# Designing a nanobody against a bacterial DUF6841 protein

The target is a bacterial DUF6841 domain-containing protein, or possibly one domain of it.

Target sequence: MQFDSSISSENAQLIKKTMDLYHKGFIEKNIDEIVTRFSYPTFLIFGNTHKSLDNEGALRNFYSGLIDTLPQDYSYSKVVKSSVKLLDEQNSIVSNIFARYKKDDSEYHRSSALYLLRKDSNEWKIIGLISYELENYIEFT

Starting nanobody: DVQLQESGGGLVQAGGSLRLSCAASGSIDSKFESGWWRQAPGKEREFVARIDDPGPTGLADSVKGRFTISIDSAENTLALQMNRLKPEDTAVYYCFALDWELYWGQGTQVTVSS

The predicted pose of the binder on its target:
């Protein structure tokens, strides 16, 4: 079965909407906006550890901790690279590089992550996140 | 549950050096983020340094060029090397680790005399 090009374009826009709302939630420190971009169960993988989360409670704790340890001169974040691969009608991968900036606009932090997304109804939700080394950033063709 | 314990604080004259250590109950290499904050009397807690694993280190502008953060995998500790200390560095220093939750140590006092 081949993808209809109009369906692929529509899915790309819907995936972008999910990722934009997720990113906006972090910038605004709005944990509700962040956790509603996920479907459960979901999983997080970083470093030598991973965890499967059956509900949003543990995810709220994680993002609350991340936000609470932002430096006092943190100002904003940007997605500086983004790559999307639609695997089929219901599954996709997003590869992003995030950068964090101080109030003087200097960059102080950069990281890369892969997001596994699944479509439910007409909404794409994150069901997996892998944080990994920046030099191994994956860009889809 | 992560347990964190700081050590290495004390009294030092301005221009001197101290090395703080933070021991963790689990592998420090496996934390999403770890680092140091400090609190001077009557002031809000302020960021000092962080290290992602894997990833880069970050330092507050006030300590950049004087402090270095590192992980000692052999001893399973997070370290903060503090050089060219100034009286304004006087504070209680807290280590933190972000696993699935945010954990704080109990703090260690650093006092820099003029």
């Amino acid at each position: 079965m081949q993808f209809d090009s109009s369906i692929s374009s529509e899915n790309a826009q819907l995936i972008k909407k999910t990722m934009d709302l997720y990113h906006k939630g972090f910038i605004e420190k709005n944990i509700d906006e962040i956790v509603t971009r996920f479907s459960y169960p979901t999983f997080l993988i970083f470093g030598n550890t991973h965890k499967s989360l059956d509900n949003e409670g543990a995810l709220r704790n994680f993002y609350s901790g991340l936000i609470d340890t932002l430096p006092q001169d943190y100002s904003y974040s940007k997605v500086v690279k983004s790559s999307v691969k639609l695997l089929d009608e219901q599954n996709s991968i997003v590869s992003n590089i995030f950068a964090r900036y101080k109030k003087d606009d200097s960059e102080y932090h950069r990281s890369s992550a892969l997001y596994l997304l699944r479509k439910d109804s007409n909404e794409w939700k994150i069901i997996g996140l892998i944080s990994y080394e920046l030099e191994n950033y994956i860009e889809f063709t | 549950d992560v347990q964190l314990q700081e050590s290495g604080g004390g009294l030092v004259q301005a221009g001197g050096s101290l090395r703080l250590s933070c021991a963790a109950s689990g592998s420090i290499d496996s934390k999403f983020e770890s680092g140091w904050w400090r609190q001077a009397p009557g002031k809000e807690r302020e960021f000092v340094a962080r290290i992602d694993d894997p990833g880069p280190t970050g330092l507050a502008d006030s300590v950049k060029g004087r402090f270095t953060i590192s992980i000692d995998s052999a001893e399973n500790t997070l370290a903060l090397q503090m050089n060219r200390l100034k009286p304004e560095d006087t504070a209680v220093y807290y280590c933190f680790a972000l696993d699935w939750e945010l954990y704080w140590g109990q703090g260690t006092q650093v006092t820099v005399s003029s």

All structures and binding effects described here come from computational prediction, not measurement.

Trial 1. If the nanobody is edited by Phe32Lys, it is predicted to bind far less strongly than the starting design, our first reference (the best design so far). Phe32, in the binder's CDR1 loop, rests against a hydrophobic patch formed by the target's Phe46, Phe62 and Leu66. With lysine there, no reliable binding pose emerges. A charged side chain is probably a poor match for this oily surface, and the substitution is dropped.

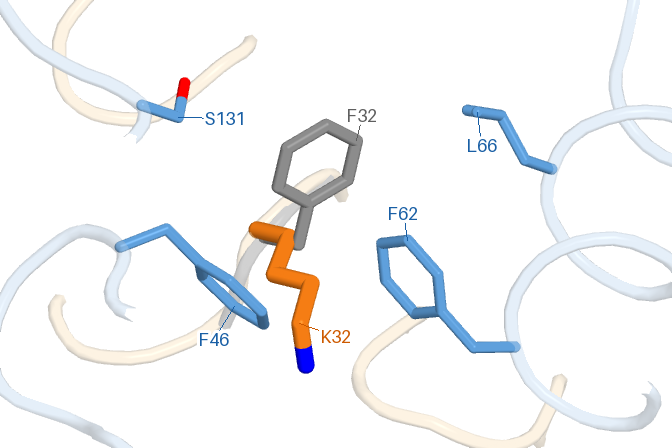
Phe32Lys overlaid on the reference pose, with the old side chain in gray, the new one in orange, and target residues Phe46, Phe62, Leu66 and Ser131 in blue. Each close-up shows one of several predicted models, with close polar atoms joined by dashes; the text goes by what most predictions agree on, which may be fewer bonds.

Trial 2. Variant Leu98Val is predicted to lower affinity sharply. The binder's Leu98, in CDR3, lies against Gly65 and Leu66 on a target helix, whereas the valine variant cannot be placed with confidence. Glycine leaves room on a helix surface for a partner's side chain, and valine, one carbon shorter than leucine, may not reach far enough to fill it. Leu98 stays.

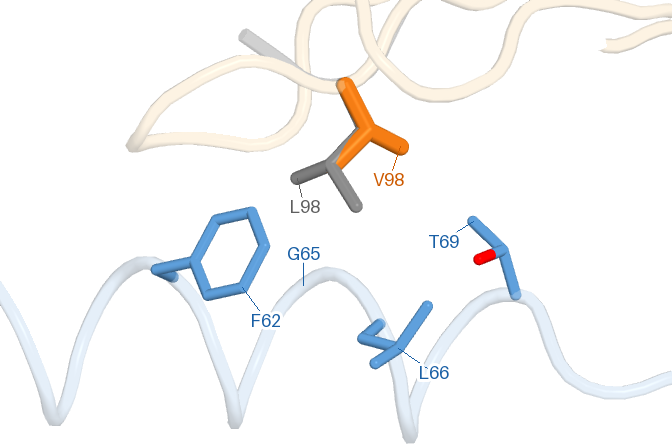
Leu98Val overlaid on the reference pose, beside target Phe62, Gly65, Leu66 and Thr69.

Trial 3. The binder with Ser30Ile is a far weaker predicted hit than the reference. Ser30, in CDR1, only grazes the target's Asn48 and Thr49, yet with isoleucine the pose becomes uncertain. A bulky, nonpolar group may suit this polar edge poorly, though such light contacts do not explain so large a loss. The reference is unchanged.

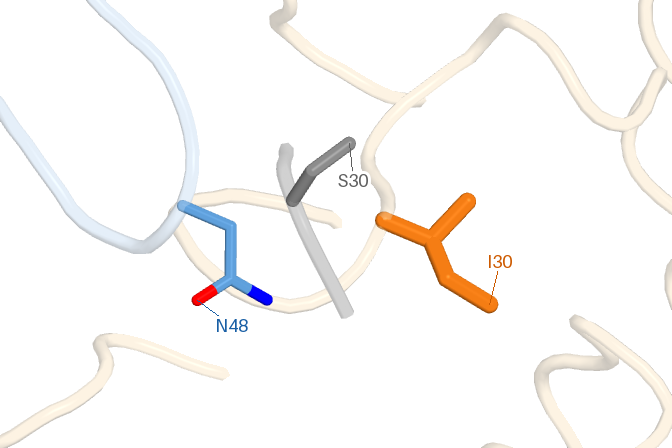
Ser30Ile overlaid on the reference pose, beside target Asn48.

Trial 4. For Phe32Lys+Asp52Thr, the predicted binding outlook is strongly negative. The pair removes both the binder's ring on the hydrophobic patch and the CDR2 aspartate that hydrogen-bonds to target His109, and no dependable complex results. Phe32Lys is already damaging alone, so the effect of Asp52Thr cannot be separated out. Neither is kept.

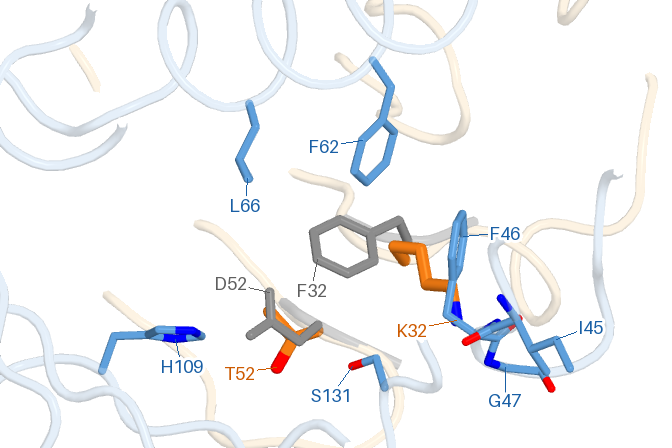
Phe32Lys+Asp52Thr overlaid on the reference pose, with target residues including Phe46, Phe62, Leu66 and His109.

Trial 5. If the binder is edited by Leu102Phe, it is expected to bind much less strongly. Leu102, in CDR3, sits against Gly65 and Thr69 of the target helix, while the variant has no well-defined placement. Phenylalanine is also hydrophobic, so the trouble may be shape: a large, rigid ring could be hard to fit this close to the helix. Leucine is retained.

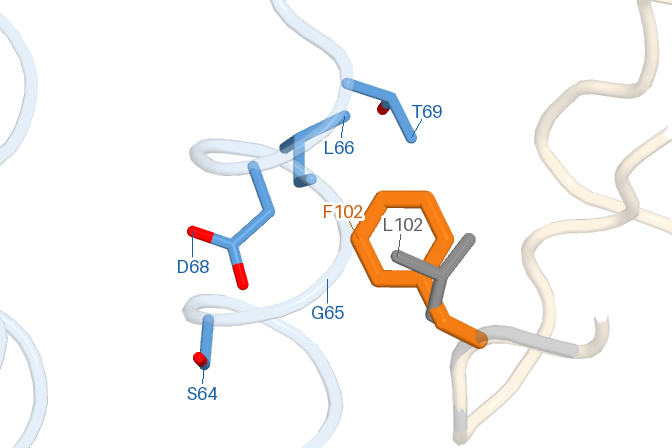
Leu102Phe overlaid on the reference pose, near target Ser64, Gly65, Asp68 and Thr69.

Trial 6. Variant Phe32Leu is predicted to roughly preserve affinity. Leucine still touches the target's Phe46 and Phe62, trading Leu66 for Thr49, and the binder's Trp100 also picks up target Thr49. This suggests that position 32 can do without an aromatic ring if the side chain is nonpolar and of suitable size. With no clear gain, the reference keeps Phe32.

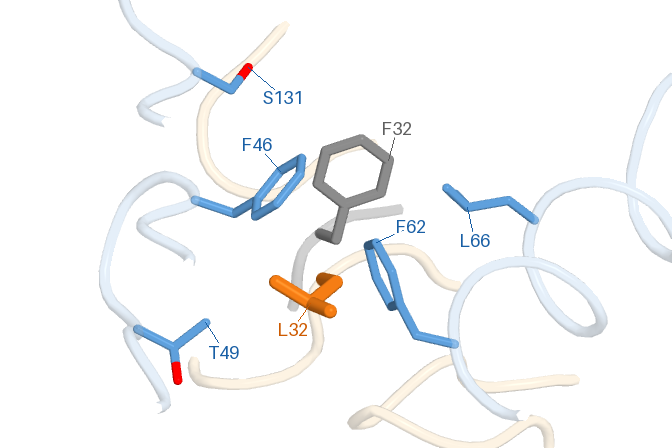
Phe32Leu among target Phe46, Thr49, Phe62, Leu66 and Ser131.

Trial 7. The binder with Glu101Asn comes out as a much weaker hit in the predictions. Glu101, in CDR3, makes only glancing contact with target Asn61, but replacing it with a shorter, neutral amide leaves no trustworthy pose. The contacts do not account for this result. Glu101 stays.

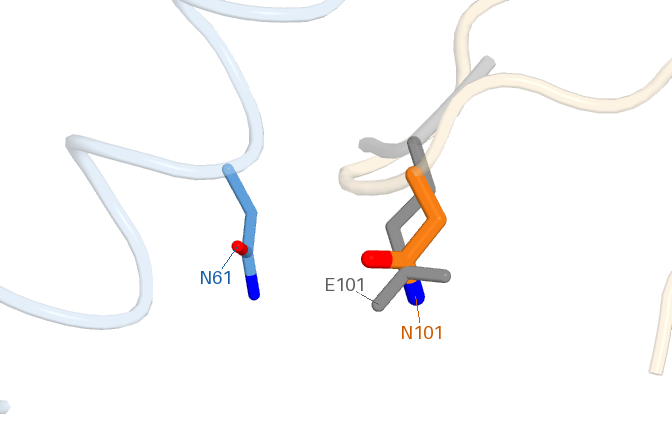
Glu101Asn beside target Asn61.

Trial 8. The computed outlook for Leu102Tyr is strongly negative. Where leucine meets the target's Gly65 and Thr69, tyrosine yields no convincing arrangement and is dropped. Both aromatic replacements fare badly, with or without a hydroxyl, which supports the idea that a ring fits poorly against this part of the helix.

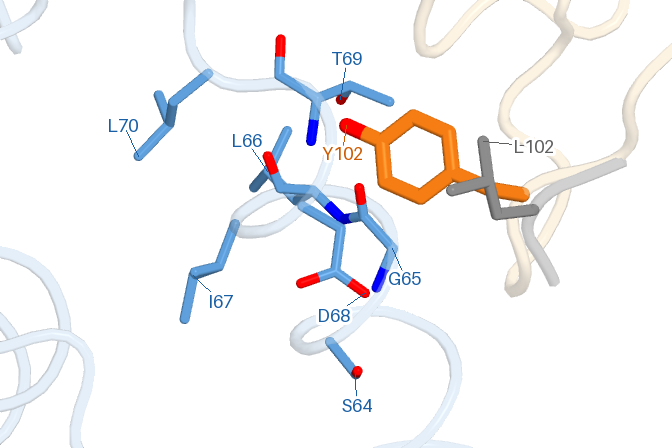
Leu102Tyr overlaid on the reference pose, along the target stretch from Ser64 to Leu70.

Trial 9. If the binder carries Leu98Asn+Leu102Phe, it is predicted to bind far less strongly. Both leucines flanking target Gly65 are replaced, and the pose is left in doubt. Asparagine would put a polar amide by the target's nonpolar Leu66, but Leu102Phe alone already causes a large loss, so asparagine's share is unknown. The reference stands.

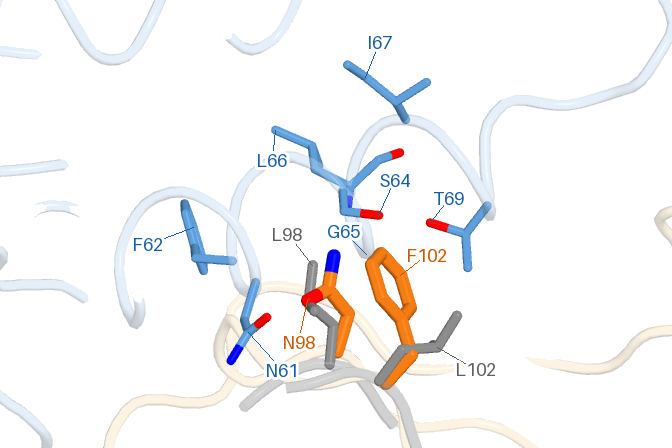
Leu98Asn+Leu102Phe overlaid on the reference pose, with target residues including Phe62, Gly65, Leu66 and Thr69.

Trial 10. Variant Leu98Val+Leu102Val is modelled as strongly affinity-lowering. The original leucines together cover target Gly65, Leu66 and Thr69, while the double valine variant has no reliable placement. Shorter reach is again a plausible cause, although Leu98Val could explain the loss by itself. Both leucines remain.

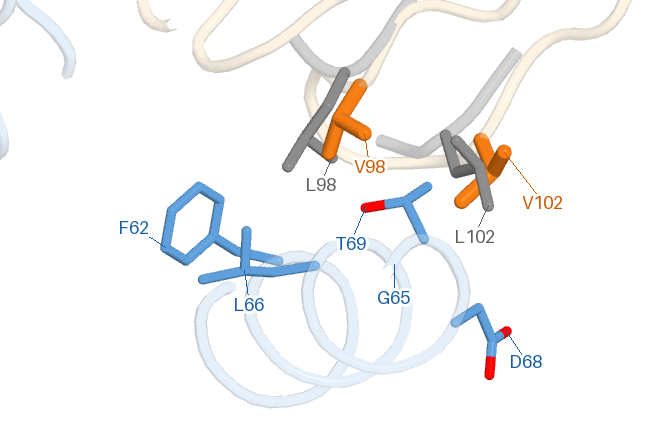
Leu98Val+Leu102Val beside target Phe62, Gly65, Leu66, Asp68 and Thr69.

Trial 11. The binder with Phe32Met+Leu98Tyr is a far weaker predicted hit than the reference. The original residues both touch target Leu66, and once they are replaced the complex cannot be modelled confidently. Flexible methionine may fill the patch less well, or tyrosine may crowd the helix, but neither substitution is tested alone. Both are discarded.

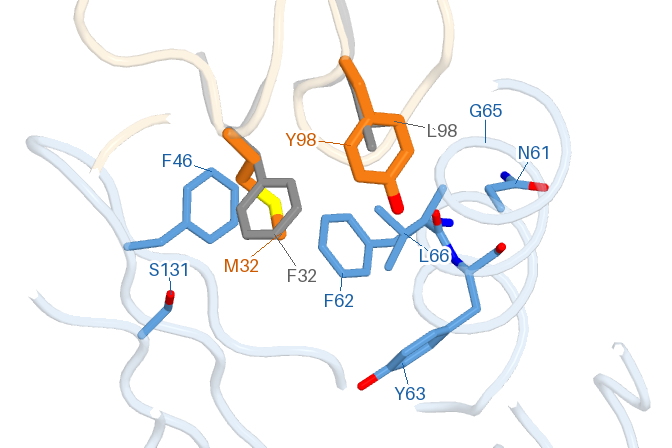
Phe32Met+Leu98Tyr overlaid on the reference pose, with target residues including Phe46, Phe62, Gly65 and Leu66.

Trial 12. For Phe32Trp, the predicted binding outlook is very unfavorable. Phenylalanine's fit against target Phe46, Phe62 and Leu66 gives way to an uncertain pose. Since leucine is tolerated here, the likely problem is that tryptophan's double ring needs more room than the patch offers. The starting design remains the reference.

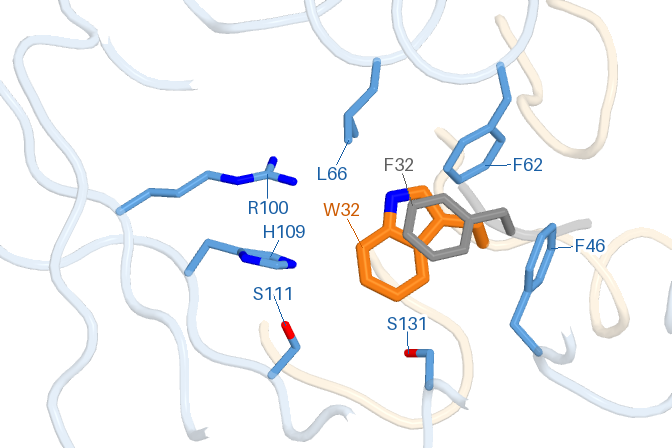
Phe32Trp with target residues including Phe46, Phe62, Leu66, His109 and Ser131.

Trial 13. If the binder is edited by Trp100Phe, it is predicted to bind far more strongly. In CDR3, Trp100 lies against the target's Leu44, His50, Lys51 and Phe62. Phenylalanine keeps Leu44 and Lys51, exchanges His50 for Phe46 and Thr49, and now meets Phe62 through a backbone-to-backbone hydrogen bond. Elsewhere, binder Pro54 gains contact with target Tyr132, while binder Arg50 loses its hydrogen bond to target His109. The smaller ring may settle more snugly between the target's strands and helix, letting the backbones approach. This variant becomes the reference.

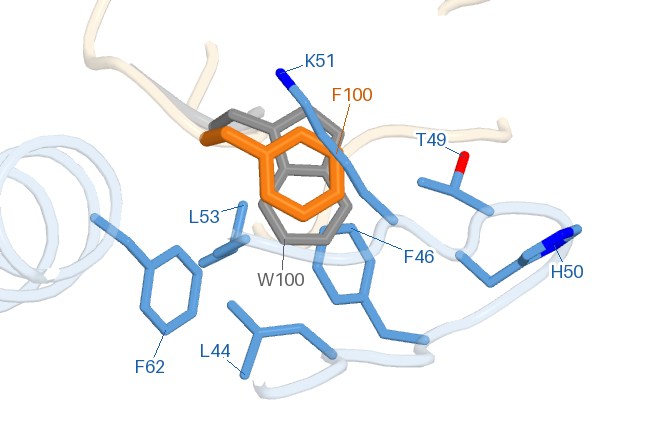
Trp100Phe among target Leu44, Phe46, Thr49, His50, Lys51, Leu53 and Phe62.

Trial 14. Variant Ser30Thr+Arg50Trp is predicted to lower affinity greatly relative to the new reference. Thr30 loses serine's faint touch on target Phe46 and Thr49. In CDR2, Trp50 removes a positive charge near target Arg100 and leans on target His109. The binder's Glu33 gains contact with target Leu66 and a salt bridge to Arg100, and binder Asp99 hydrogen-bonds to target Thr49. However, binder Phe32 comes away from target Phe62 and Leu66, and framework Trp37 from target Thr69. That lost packing seems to outweigh the additions, though neither substitution can be singled out. The pair is dropped.

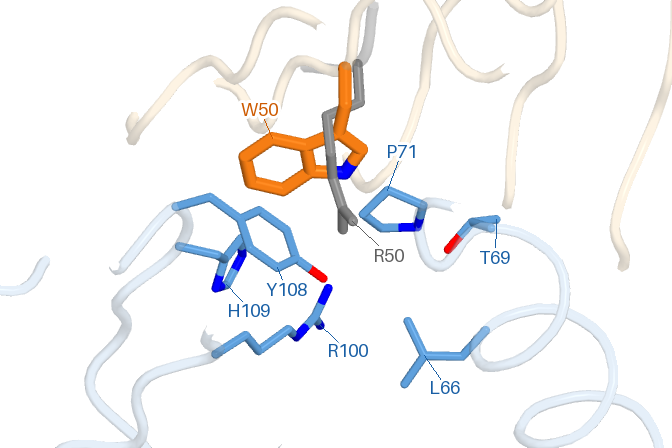
Arg50Trp with target Leu66, Thr69, Pro71, Arg100, Tyr108 and His109.

Trial 15. The binder with Phe32Lys, now on top of Trp100Phe, is a weaker predicted hit than the reference. Lysine stays against target Phe46 and hydrogen-bonds to Thr49 but gives up Phe62 and Leu66, while binder Phe100 gains target Leu53. The loss is milder than in trial 1, perhaps because Phe100 helps hold the complex in place. Even so, the hydrogen bond apparently cannot replace the hydrophobic contact, and Phe32 stays.

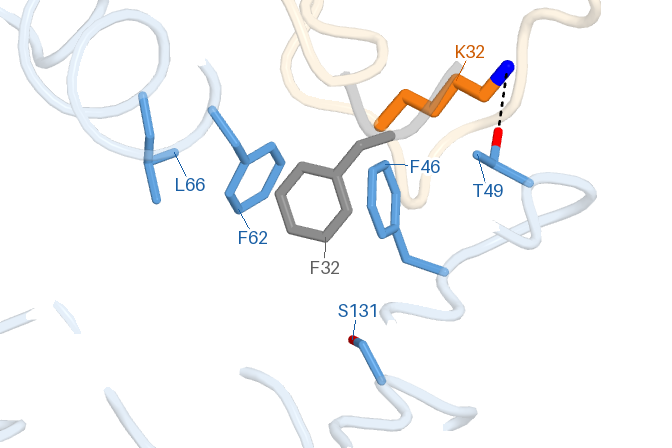
Phe32Lys among target Phe46, Thr49, Phe62, Leu66 and Ser131.

Trial 16. The computed binding outlook for Phe32His is negative. Histidine retains the target's Phe46 and Phe62 but loses Leu66. Leucine also loses that contact in trial 6 at no clear cost, albeit on the starting design, so histidine's greater polarity may be the better explanation. The reference is unchanged.

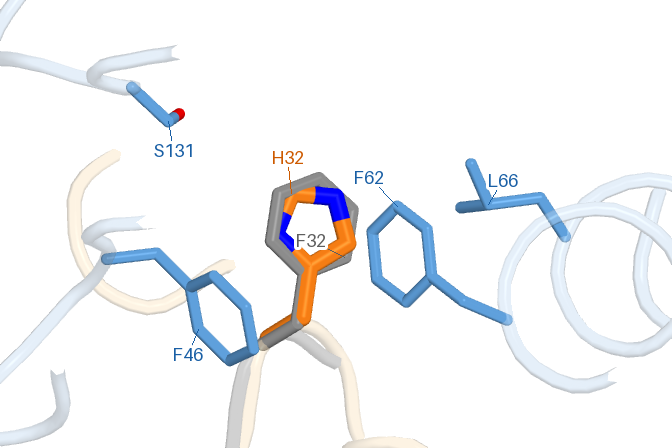
Phe32His beside target Phe46, Phe62, Leu66 and Ser131.

Trial 17. If the binder is edited by Pro54Phe+Gly58Tyr, both in CDR2, it is expected to bind more strongly. Phe54 covers the same target residues as proline, Ser131, Tyr132 and Glu133, with a larger side chain. Gly58 has no consistent contact, whereas Tyr58 reaches the target's Pro71, Lys102 and Tyr108 and hydrogen-bonds to Asp73. Binder Ser30 and Phe32 also settle against target Thr49 and Ser131 respectively, and binder Asp53 hydrogen-bonds to the backbone of target Gly47. Tyrosine's ring and hydroxyl plausibly suit its partly nonpolar, partly charged surroundings, but the gain can only be assigned to the pair. Both are carried forward.

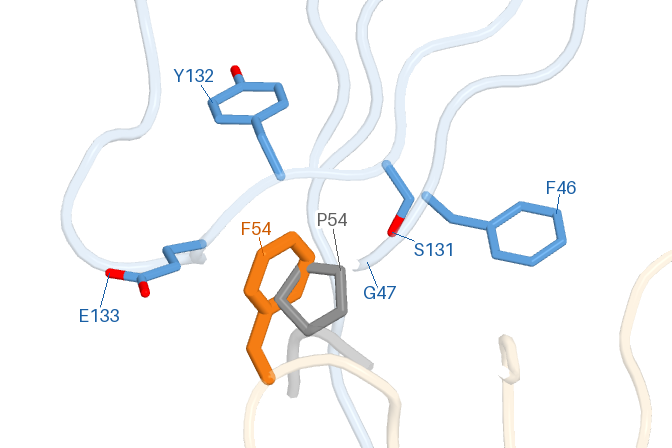
Pro54Phe beside target Phe46, Gly47, Ser131, Tyr132 and Glu133.

The best design overall is Pro54Phe+Gly58Tyr+Trp100Phe. It is predicted to bind far more strongly than the starting nanobody, and its interface is modelled with confidence.

Final nanobody: DVQLQESGGGLVQAGGSLRLSCAASGSIDSKFESGWWRQAPGKEREFVARIDDFGPTYLADSVKGRFTISIDSAENTLALQMNRLKPEDTAVYYCFALDFELYWGQGTQVTVSS

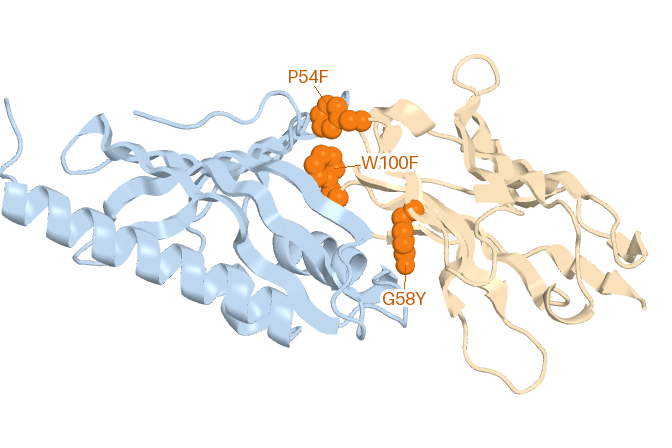
The final complex, with the target in pale blue, the binder in pale orange, and the side chains introduced by Pro54Phe+Gly58Tyr+Trp100Phe as orange spheres.

Against this target, the predictions favor a hydrophobic center with closely matched side-chain sizes. Binder position 100 does far better with phenylalanine than tryptophan beside target Leu44, Phe46 and Phe62. Position 32 suits phenylalanine or leucine, facing target Phe46 and Phe62. At 98 and 102, leucines against the helix around target Gly65 outperform every variant tried.

Around that center, the predictions favor Phe54 and Tyr58 together in CDR2, one along the target's Ser131 to Glu133 and the other by its Pro71 and Asp73. Further modelled support comes from binder residues never varied on their own: the aromatic Trp37, Phe47 and Phe96 along target Thr69 to Gln72, Asp52 hydrogen-bonded to target His109, and Asp61 in a salt bridge with target Lys102.

The predictions argue against lysine, histidine or tryptophan at binder position 32, valine at 98, and phenylalanine or tyrosine at 102. They also disfavor Ser30Ile and Glu101Asn, so a light contact does not make a position free to change. Above all, they favor adding contacts at the rim while keeping the central hydrophobic packing intact.